# Nanobody variants against an ImmA/IrrE family metallo-endopeptidase

The target was an ImmA/IrrE family metallo-endopeptidase from Microbacteriaceae.

Target sequence: MAGRVDQAALKLLDDRGIPESLSMMDLQRRLQDITGRDLEYYVASNLEGKEIHGVWGSDLEQNVDMVYCPPGNPTVQYFIIQHEHGHMIASPNGAGKNIGANPEIVELLGTAIPLGRRLDFTFQHSDFSAEEERLAEMVGAELAVRVLRYEKGRGKDFQFGRVFER

Starting nanobody, numbered sequentially along the chain: QVQLVESGGGLVQPGGRLRLSCAASGFPGSSYDAQWYRQSPGTERELVAAISPRGWEIDYGDSVKGRFTISRDNAKTTVYLEMNSLKPEDTATYYCSASVLFDQYWGRGTQVTVSS

A model of the two together, with the target as the first chain:
Amino acid sequence: MAGRVDQAALKLLDDRGIPESLSMMDLQRRLQDITGRDLEYYVASNLEGKEIHGVWGSDLEQNVDMVYCPPGNPTVQYFIIQHEHGHMIASPNGAGKNIGANPEIVELLGTAIPLGRRLDFTFQHSDFSAEEERLAEMVGAELAVRVLRYEKGRGKDFQFGRVFER
Amino acid sequence: QVQLVESGGGLVQPGGRLRLSCAASGFPGSSYDAQWYRQSPGTERELVAAISPRGWEIDYGDSVKGRFTISRDNAKTTVYLEMNSLKPEDTATYYCSASVLFDQYWGRGTQVTVSS
């Protein structure tokens, strides 16, 4: 292994048993196995135009991870989600760190967070070190390649979360 | 392999009630959005109701709000549509659908006919 960030990302994915080509649904299942939590995806209008593009948080009472992205271009949403997947691969217990419900993140997400739920948030750009962000970026980029490899063979168009997008 | 199977459709008089069921299999647990759509001949398929994995977010088409209720029982991996105060304009094929990220899956549909 060459010791570059890219080589560390490849080794981490191999150690986690992520195949070189897989569907997004298969990746979701594997992430759920890695974290031991359910994994759900949401579009949050309040993220549109903000410097914070994606959010990974956990509801520890319900044992669920939630990944939020802004509305808009499905290709952009795809890469935002894969970046958050990168954090989950690199630090599967990261959302389990008790950083508390950050009131600024709760307000930013607005009604996308159900009332009365207790959440621990990991905020992608403010809650991770530069090294953690770089690793998540590299892991997420490789995940994106592996899923695109599978999906390109099937000719799929990317359409995400449109029912709840407002 | 994912599968959605609807049931509960039929013929009913105006003002009547029906309950549709959609049995889901092959999904990653209950981590999918579920929807009911309907379509009459010669029209585009329209959203009737949608529900998030935990039931925390629910949405209805304007024409059915207050009359229809979507729900899910995740232990049975089943999604329901309770239809009350049915009108002739509710006559359509009703389709269950489920969304997982960038993929959307469909059942074969069940016919609902509201006729006096």
């Amino acid at each position: 292994m060459a010791g570059r960030v890219d080589q560390a990302a490849l080794k981490l994915l191999d150690d986690r048993g992520i195949p070189e080509s897989l569907s997004m649904m298969d990746l979701q299942r594997r992430l759920q196995d890695i974290t031991g939590r359910d994994l759900e995806y949401y579009v949050a209008s309040n993220l549109e135009g903000k410097e914070i593009h994606g959010v990974w948080g956990s509801d520890l009472e319900q044992n669920v991870d939630m990944v939020y992205c802004p509305p808009g271009n499905p290709t952009v949403q795809y890469f935002i989600i894969q970046h958050e997947h990168g954090h989950m691969i690199a630090s599967p217990n990261g959302a389990g760190k008790n950083i508390g419900a950050n009131p600024e993140i709760v307000e930013l997400l607005g009604t996308a967070i159900p009332l009365g739920r207790r959440l621990d948030f990991t905020f992608q750009h403010s809650d991770f070190s530069a090294e953690e962000e770089r690793l998540a970026e590299m892991v997420g980029a490789e995940l994106a390649v592996r899923v695109l490899r599978y999906e390109k063979g099937r000719g799929k168009d990317f359409q995400f979360g449109r029912v709840f997008e407002r | 392999q994912v599968q959605l199977v609807e049931s509960g459709g039929g013929l009913v008089q105006p003002g009547g009630r029906l309950r549709l069921s959609c049995a889901a299999s092959g999904f990653p647990g209950s981590s999918y959005d579920a929807q009911w759509y309907r379509q009459s001949p010669g029209t585009e398929r329209e959203l009737v109701a949608a529900i998030s994995p935990r039931g925390w977010e629910i949405d209805y088409g304007d024409s059915v709000k207050g009359r229809f209720t979507i729900s899910r029982d995740n232990a049975k991996t089943t999604v329901y549509l309770e239809m009350n105060s049915l009108k002739p304009e509710d006559t359509a094929t009703y389709y269950c659908s489920a969304s997982v990220l960038f993929d959307q899956y469909w059942g074969r549909g069940t016919q609902v006919t509201v006729s006096s």

Every structure and binding outcome here was computed rather than measured.

## S31N and E57L

Replacing S with N at binder position 31 (CDR1) and E with L at 57 (CDR2) was predicted to weaken binding. N31 traded a backbone hydrogen bond to target Q28 for contacts with L39 and E40, while L57 lost the packing on target F164. Neither effect was isolated, and the starting design remained the reference.

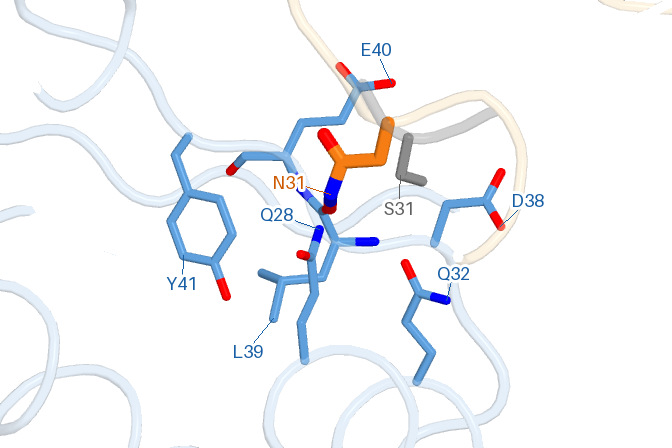
S31N near target Q28, L39 and E40, with the old side chain gray, the new one orange and target residues blue. These views use one predicted model apiece and draw its polar contacts as dashes; some don't hold up in repeat predictions, and the text doesn't count them.

## R54N

R to N at position 54 (CDR2) seemed to hurt predicted binding badly. R54 had formed salt bridges with target D38 and E40 and packed on V64, whereas the variant could not be placed reliably. A short, neutral side chain probably could not hold this acidic strand. R54 stayed.

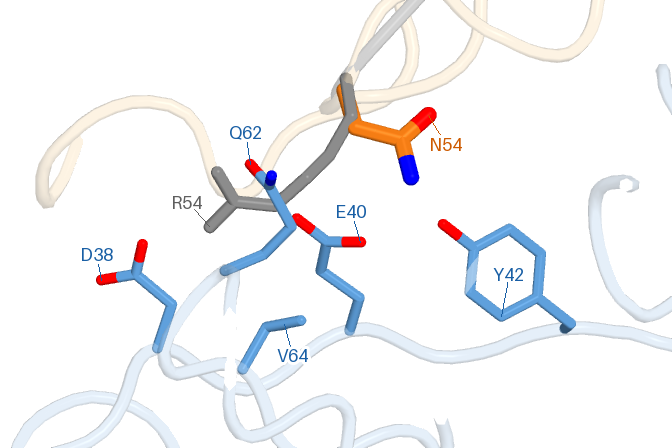
R54N laid onto the earlier pose, near target D38, E40 and V64.

## S31T and L101V

The computed verdict on S to T at position 31 with L to V at 101 (CDR3) was improved binding. T31 hydrogen-bonded to target Q28 and added packing on D38, L39 and E40, plausibly helped by its extra methyl group. The smaller V101 kept target M24 and Y41 but lost F160. The pair entered the reference together.

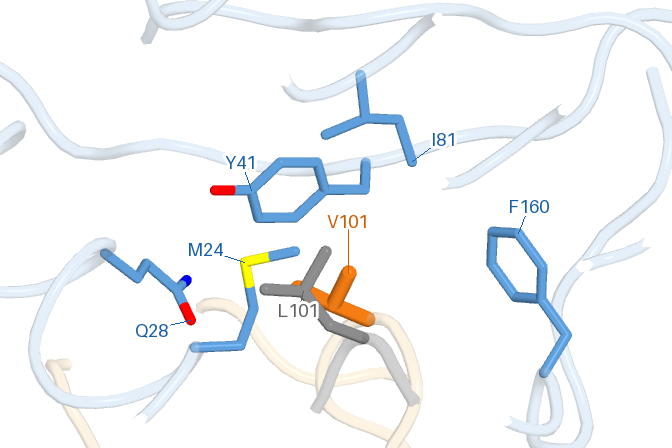
L101V near target M24, Y41 and F160.

## G29R and F102M

G to R at position 29 (CDR1) with F to M at 102 (CDR3) weakened modelled binding. Binder R29 gained a salt bridge with target D38, but M102 lost target Q77, I81, Q159 and F160 while picking up E151. Poorer packing may have outweighed the new charge pair. Neither replacement was kept.

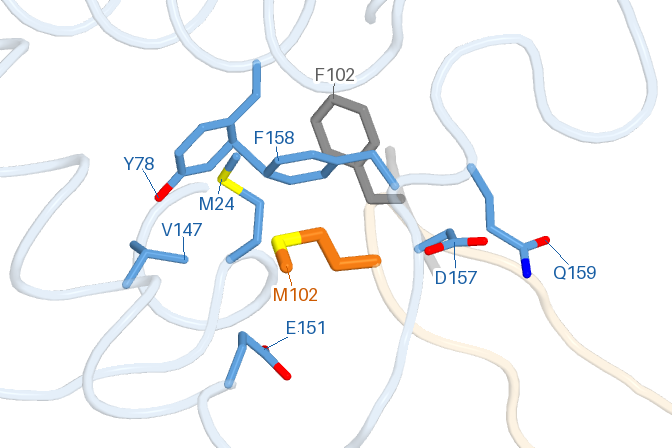
F102M near target M24, Y78, E151 and F158.

## P28T and G29R

P to T at position 28 (CDR1) with G to R at 29 appeared to help predicted binding. T28 gave up proline's packing on the target helix carrying M25 and Q28, but made a backbone hydrogen bond to target R29. Where glycine had made no steady contact, binder R29 formed a salt bridge with target D33 and a backbone hydrogen bond to Q32. Both replacements joined the reference.

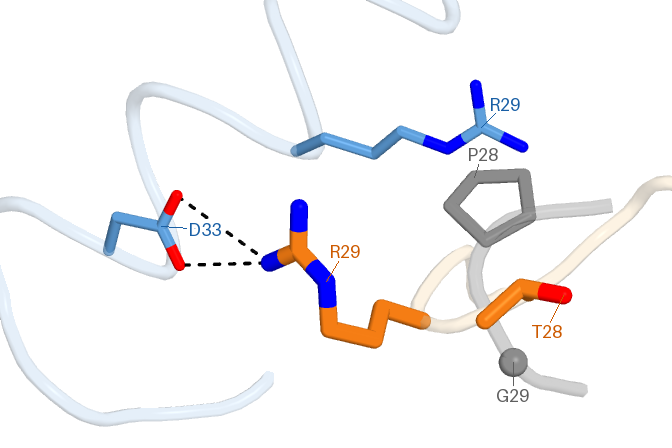
P28T and G29R near target R29 and D33, with the old binder laid onto the new pose.

## F102M

The prediction for F to M at position 102 alone was sharply reduced binding. Methionine still touched target M24, Y78, F158 and F160 but lost V147 and G161, and CDR1 lost backbone hydrogen bonds. This hydrophobic pocket probably preferred a broad, rigid ring to a flexible chain. F102 stayed.

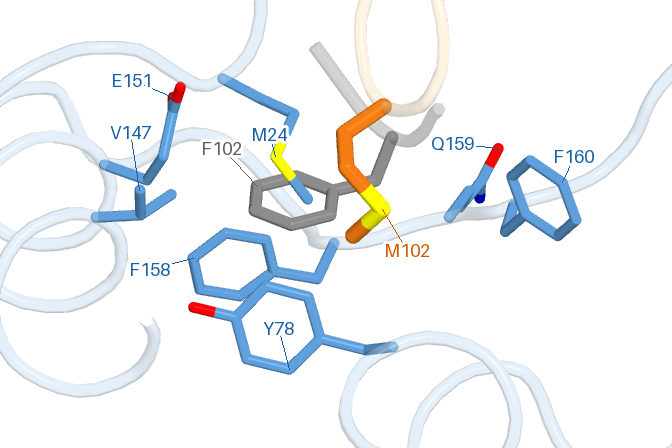
F102M near target M24, Y78, V147, F158 and F160.

## D33E and Y105F

D to E at binder position 33 (CDR1) with Y to F at 105 (CDR3) was predicted to weaken binding greatly. D33 had only grazed target Y41, while the longer E33 reached F164 and the V163 backbone. F105 kept tyrosine's packing on target M25. Binder S30, E57 and V100 lost contacts, but others appeared, leaving the size of the drop unexplained. The pair was discarded.

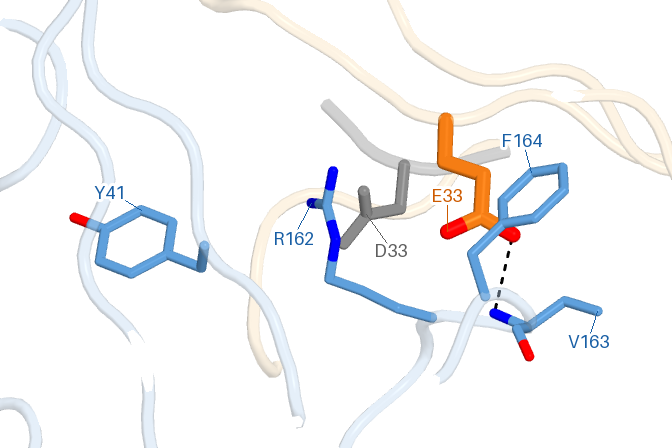
D33E near target Y41, V163 and F164.

## R29K and V101I

R to K at position 29 with V to I at 101 seemed to cost much of the predicted binding. K29 paired with target D38 instead of D33 and lost the hydrogen bond to Q32. I101 added target F160, but binder V100 and D103 lost M24, perhaps because the extra bulk displaced CDR3. Either replacement could have been responsible, and neither was kept.

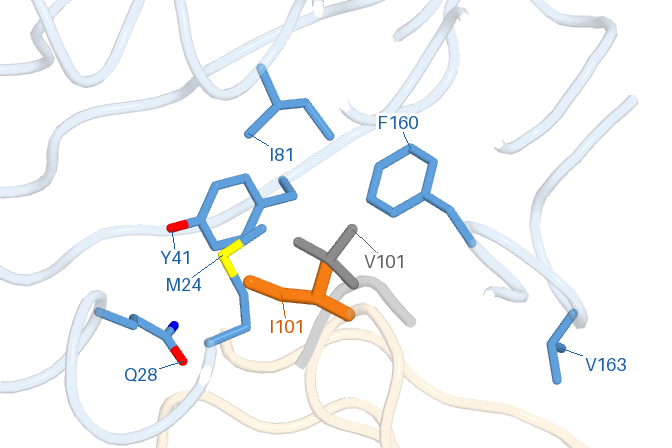
V101I near target M24, Y41 and F160.

## E57K

The computed verdict on E to K at position 57 was essentially unchanged binding. Both side chains packed on target Y42, suggesting that their aliphatic stems mattered more than their charge in this pose. The reference kept E57.

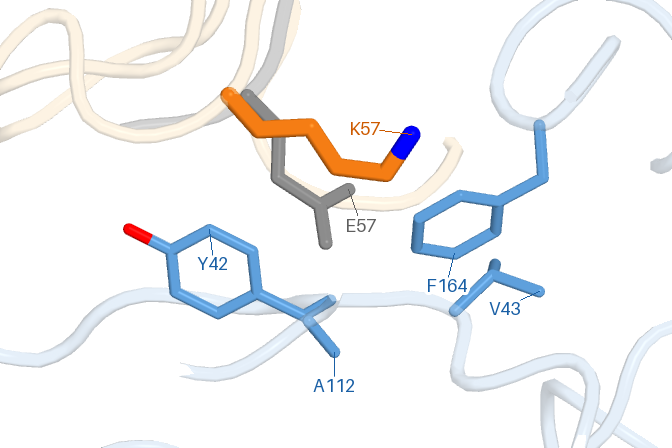
E57K near target Y42.

## R29G and D103E

R to G at position 29 with D to E at 103 (CDR3) left modelled binding about as it was. G29 kept the backbone hydrogen bond to target Q32 but lost the salt bridge with D33. E103 added contacts with target S23 and the M24 backbone, still close to the like-charged E151. Loss and gain may have cancelled, and the reference stood.

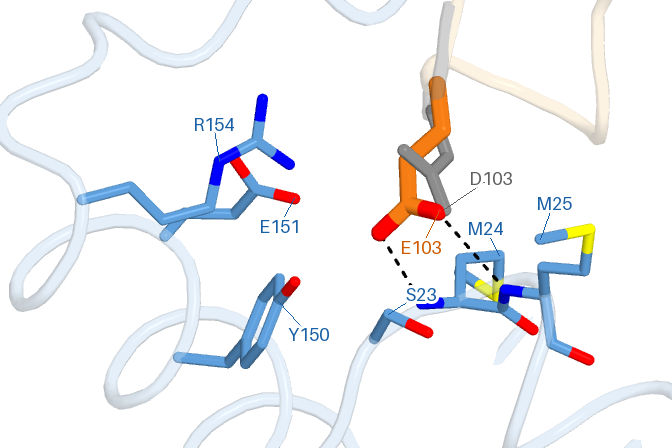
D103E near target S23, M24, M25 and E151.

## Y105K

Y to K at position 105 seemed to help predicted binding. Lysine preserved the packing on target M25 but sat near the positive R154, so its own contacts did not explain the gain. Meanwhile, CDR1 lost backbone hydrogen bonds and binder R29 formed a salt bridge with target D38. A similar rearrangement had accompanied F102M, so it was no sufficient explanation either. K105 was carried forward.

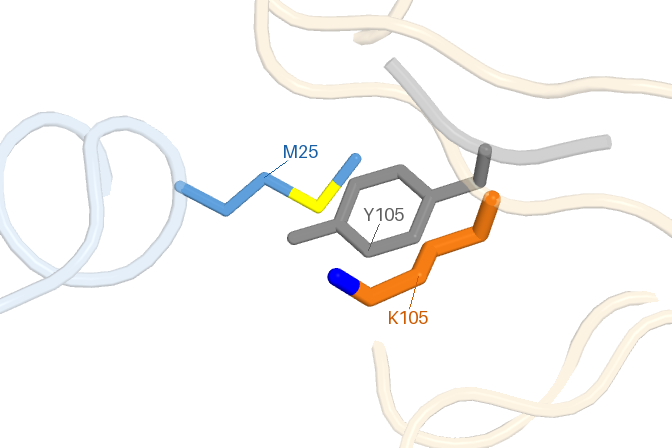
Y105K beside target M25.

## R29G

The prediction for R to G at position 29 alone was greatly reduced binding. Arginine had packed on target Q32 and paired with D38, while glycine held no lasting contact. The earlier G29 variant had kept a backbone bond to Q32 and also carried E103, so the need for arginine apparently depended on context. R29 stayed.

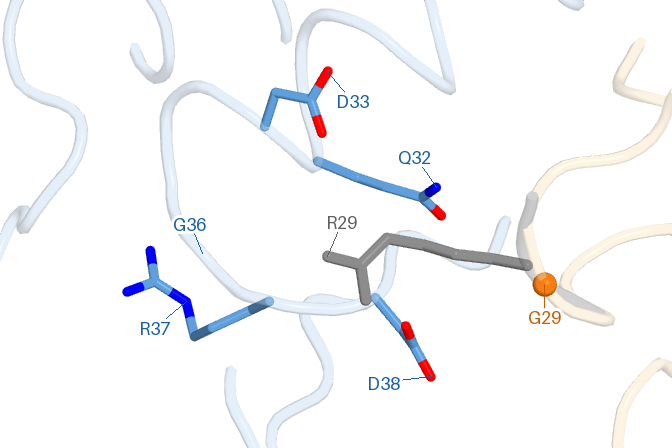
R29G near target Q32, D33 and D38.

## F27V and V100I

F to V at position 27 (CDR1) with V to I at 100 (CDR3) weakened computed binding. V27 lost the ring's packing on target M25, while I100 added M24 and Y41 to its contacts. The pose shifted, and binder D33 lost its salt bridge with target R166. Either size change could have moved the binder, and both were dropped.

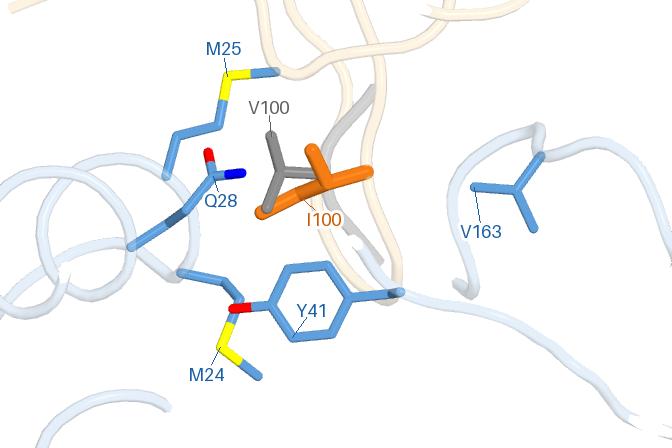
V100I near target M24, M25, Q28 and Y41.

## S52G and F102Y

S to G at position 52 (CDR2) with F to Y at 102 appeared to hurt predicted binding severely. S52 had packed on target R166 and F102 had occupied the hydrophobic pocket, but no dependable pose emerged for the variant. A looser CDR2 or a poorly accommodated hydroxyl could have been the cause. The reference was retained.

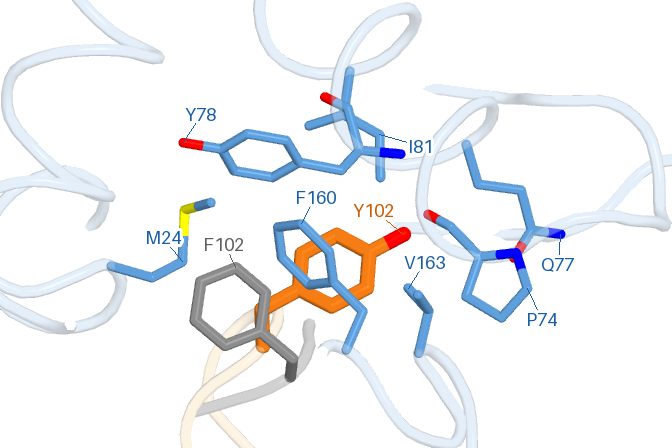
F102Y laid onto the earlier pose, near target M24, Y78, I81 and F160.

## T31S

The modelled verdict on T to S at position 31 was little change in binding. Serine kept the backbone hydrogen bond to target Q28 and the hydrogen bond to Q32, but lost the side-chain bond to Q28 and the packing on Q32 and D38. Threonine's methyl group thus seemed dispensable here, though T31 remained in the reference.

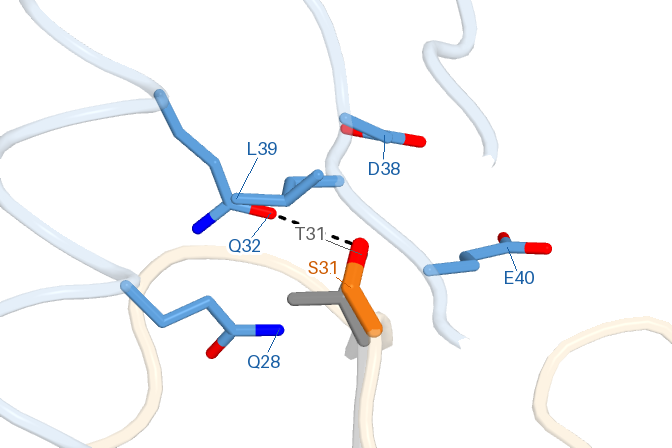
T31S near target Q28, Q32 and D38.

## P53N and F102I

P to N at position 53 (CDR2) with F to I at 102 was predicted to weaken binding drastically. P53 had rested on target E40 and F102 had reached from M24 to F160, whereas the variant's placement was uncertain. Losing proline's rigidity or the aromatic ring might each have sufficed. Neither replacement was adopted.

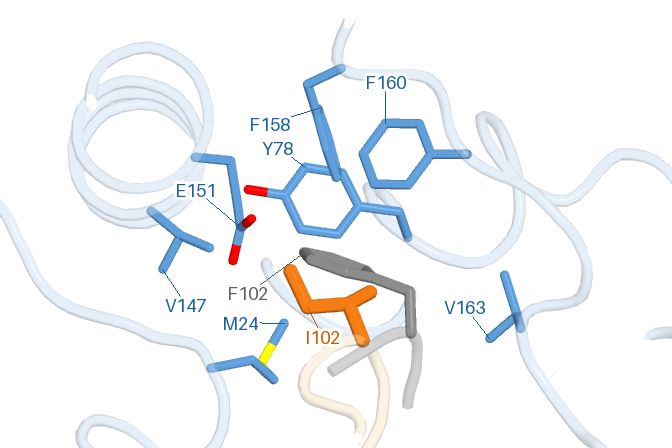
F102I laid onto the earlier pose, near target M24, Y78, F158 and F160.

## T31Y and F102M

T to Y at position 31 with F to M at 102 seemed to hurt predicted binding heavily. Y31 reached target E40 but lost the side-chain hydrogen bonds to Q28 and Q32. M102 gained target L148 but lost M24 and F160, and several binder contacts with R166 disappeared. This fitted methionine's earlier showing, although tyrosine's share was unknown. The reference did not change.

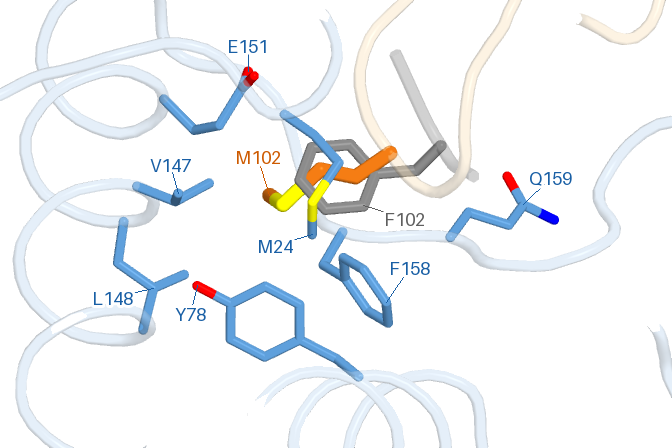
F102M near target M24, Y78, V147, L148 and F158.

## What the predictions favor

The best design carried P28T, G29R, S31T, L101V and Y105K. It had a confidently modelled interface and far better predicted binding than the start.

Final sequence: QVQLVESGGGLVQPGGRLRLSCAASGFTRSTYDAQWYRQSPGTERELVAAISPRGWEIDYGDSVKGRFTISRDNAKTTVYLEMNSLKPEDTATYYCSASVVFDQKWGRGTQVTVSS

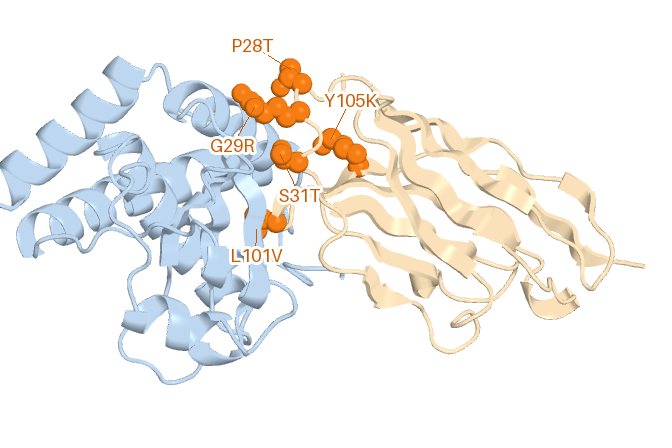
The final complex, with the target pale blue, the binder pale orange and side chains that differ from the start as orange spheres.

The predictions favored phenylalanine at binder position 102, in the pocket formed by target M24, Y78, V147, F158 and F160. Every variant that replaced it fared worse, though only methionine was tested alone. They also favored arginine at binder 54, facing target D38 and E40, and at 29, facing D38 in the final pose.

Around these anchors, the best model had binder F27, V100 and K105 on target M25, and V101 on M24 and Y41. A small hydroxyl-bearing residue, serine or threonine, suited position 31 beside target Q28 and Q32. Binder D33 and E57 paired with target R166, although 57 had tolerated lysine in an earlier reference.

The clearest replacements to avoid were F102M, R54N and, once K105 was present, R29G. Larger residues at 31, 33, 100 and 101, and changes at 27, 52 and 53, fared poorly only in pairs, so the case against each was weaker. Extra contacts at a replaced position did not by themselves mean better predicted binding.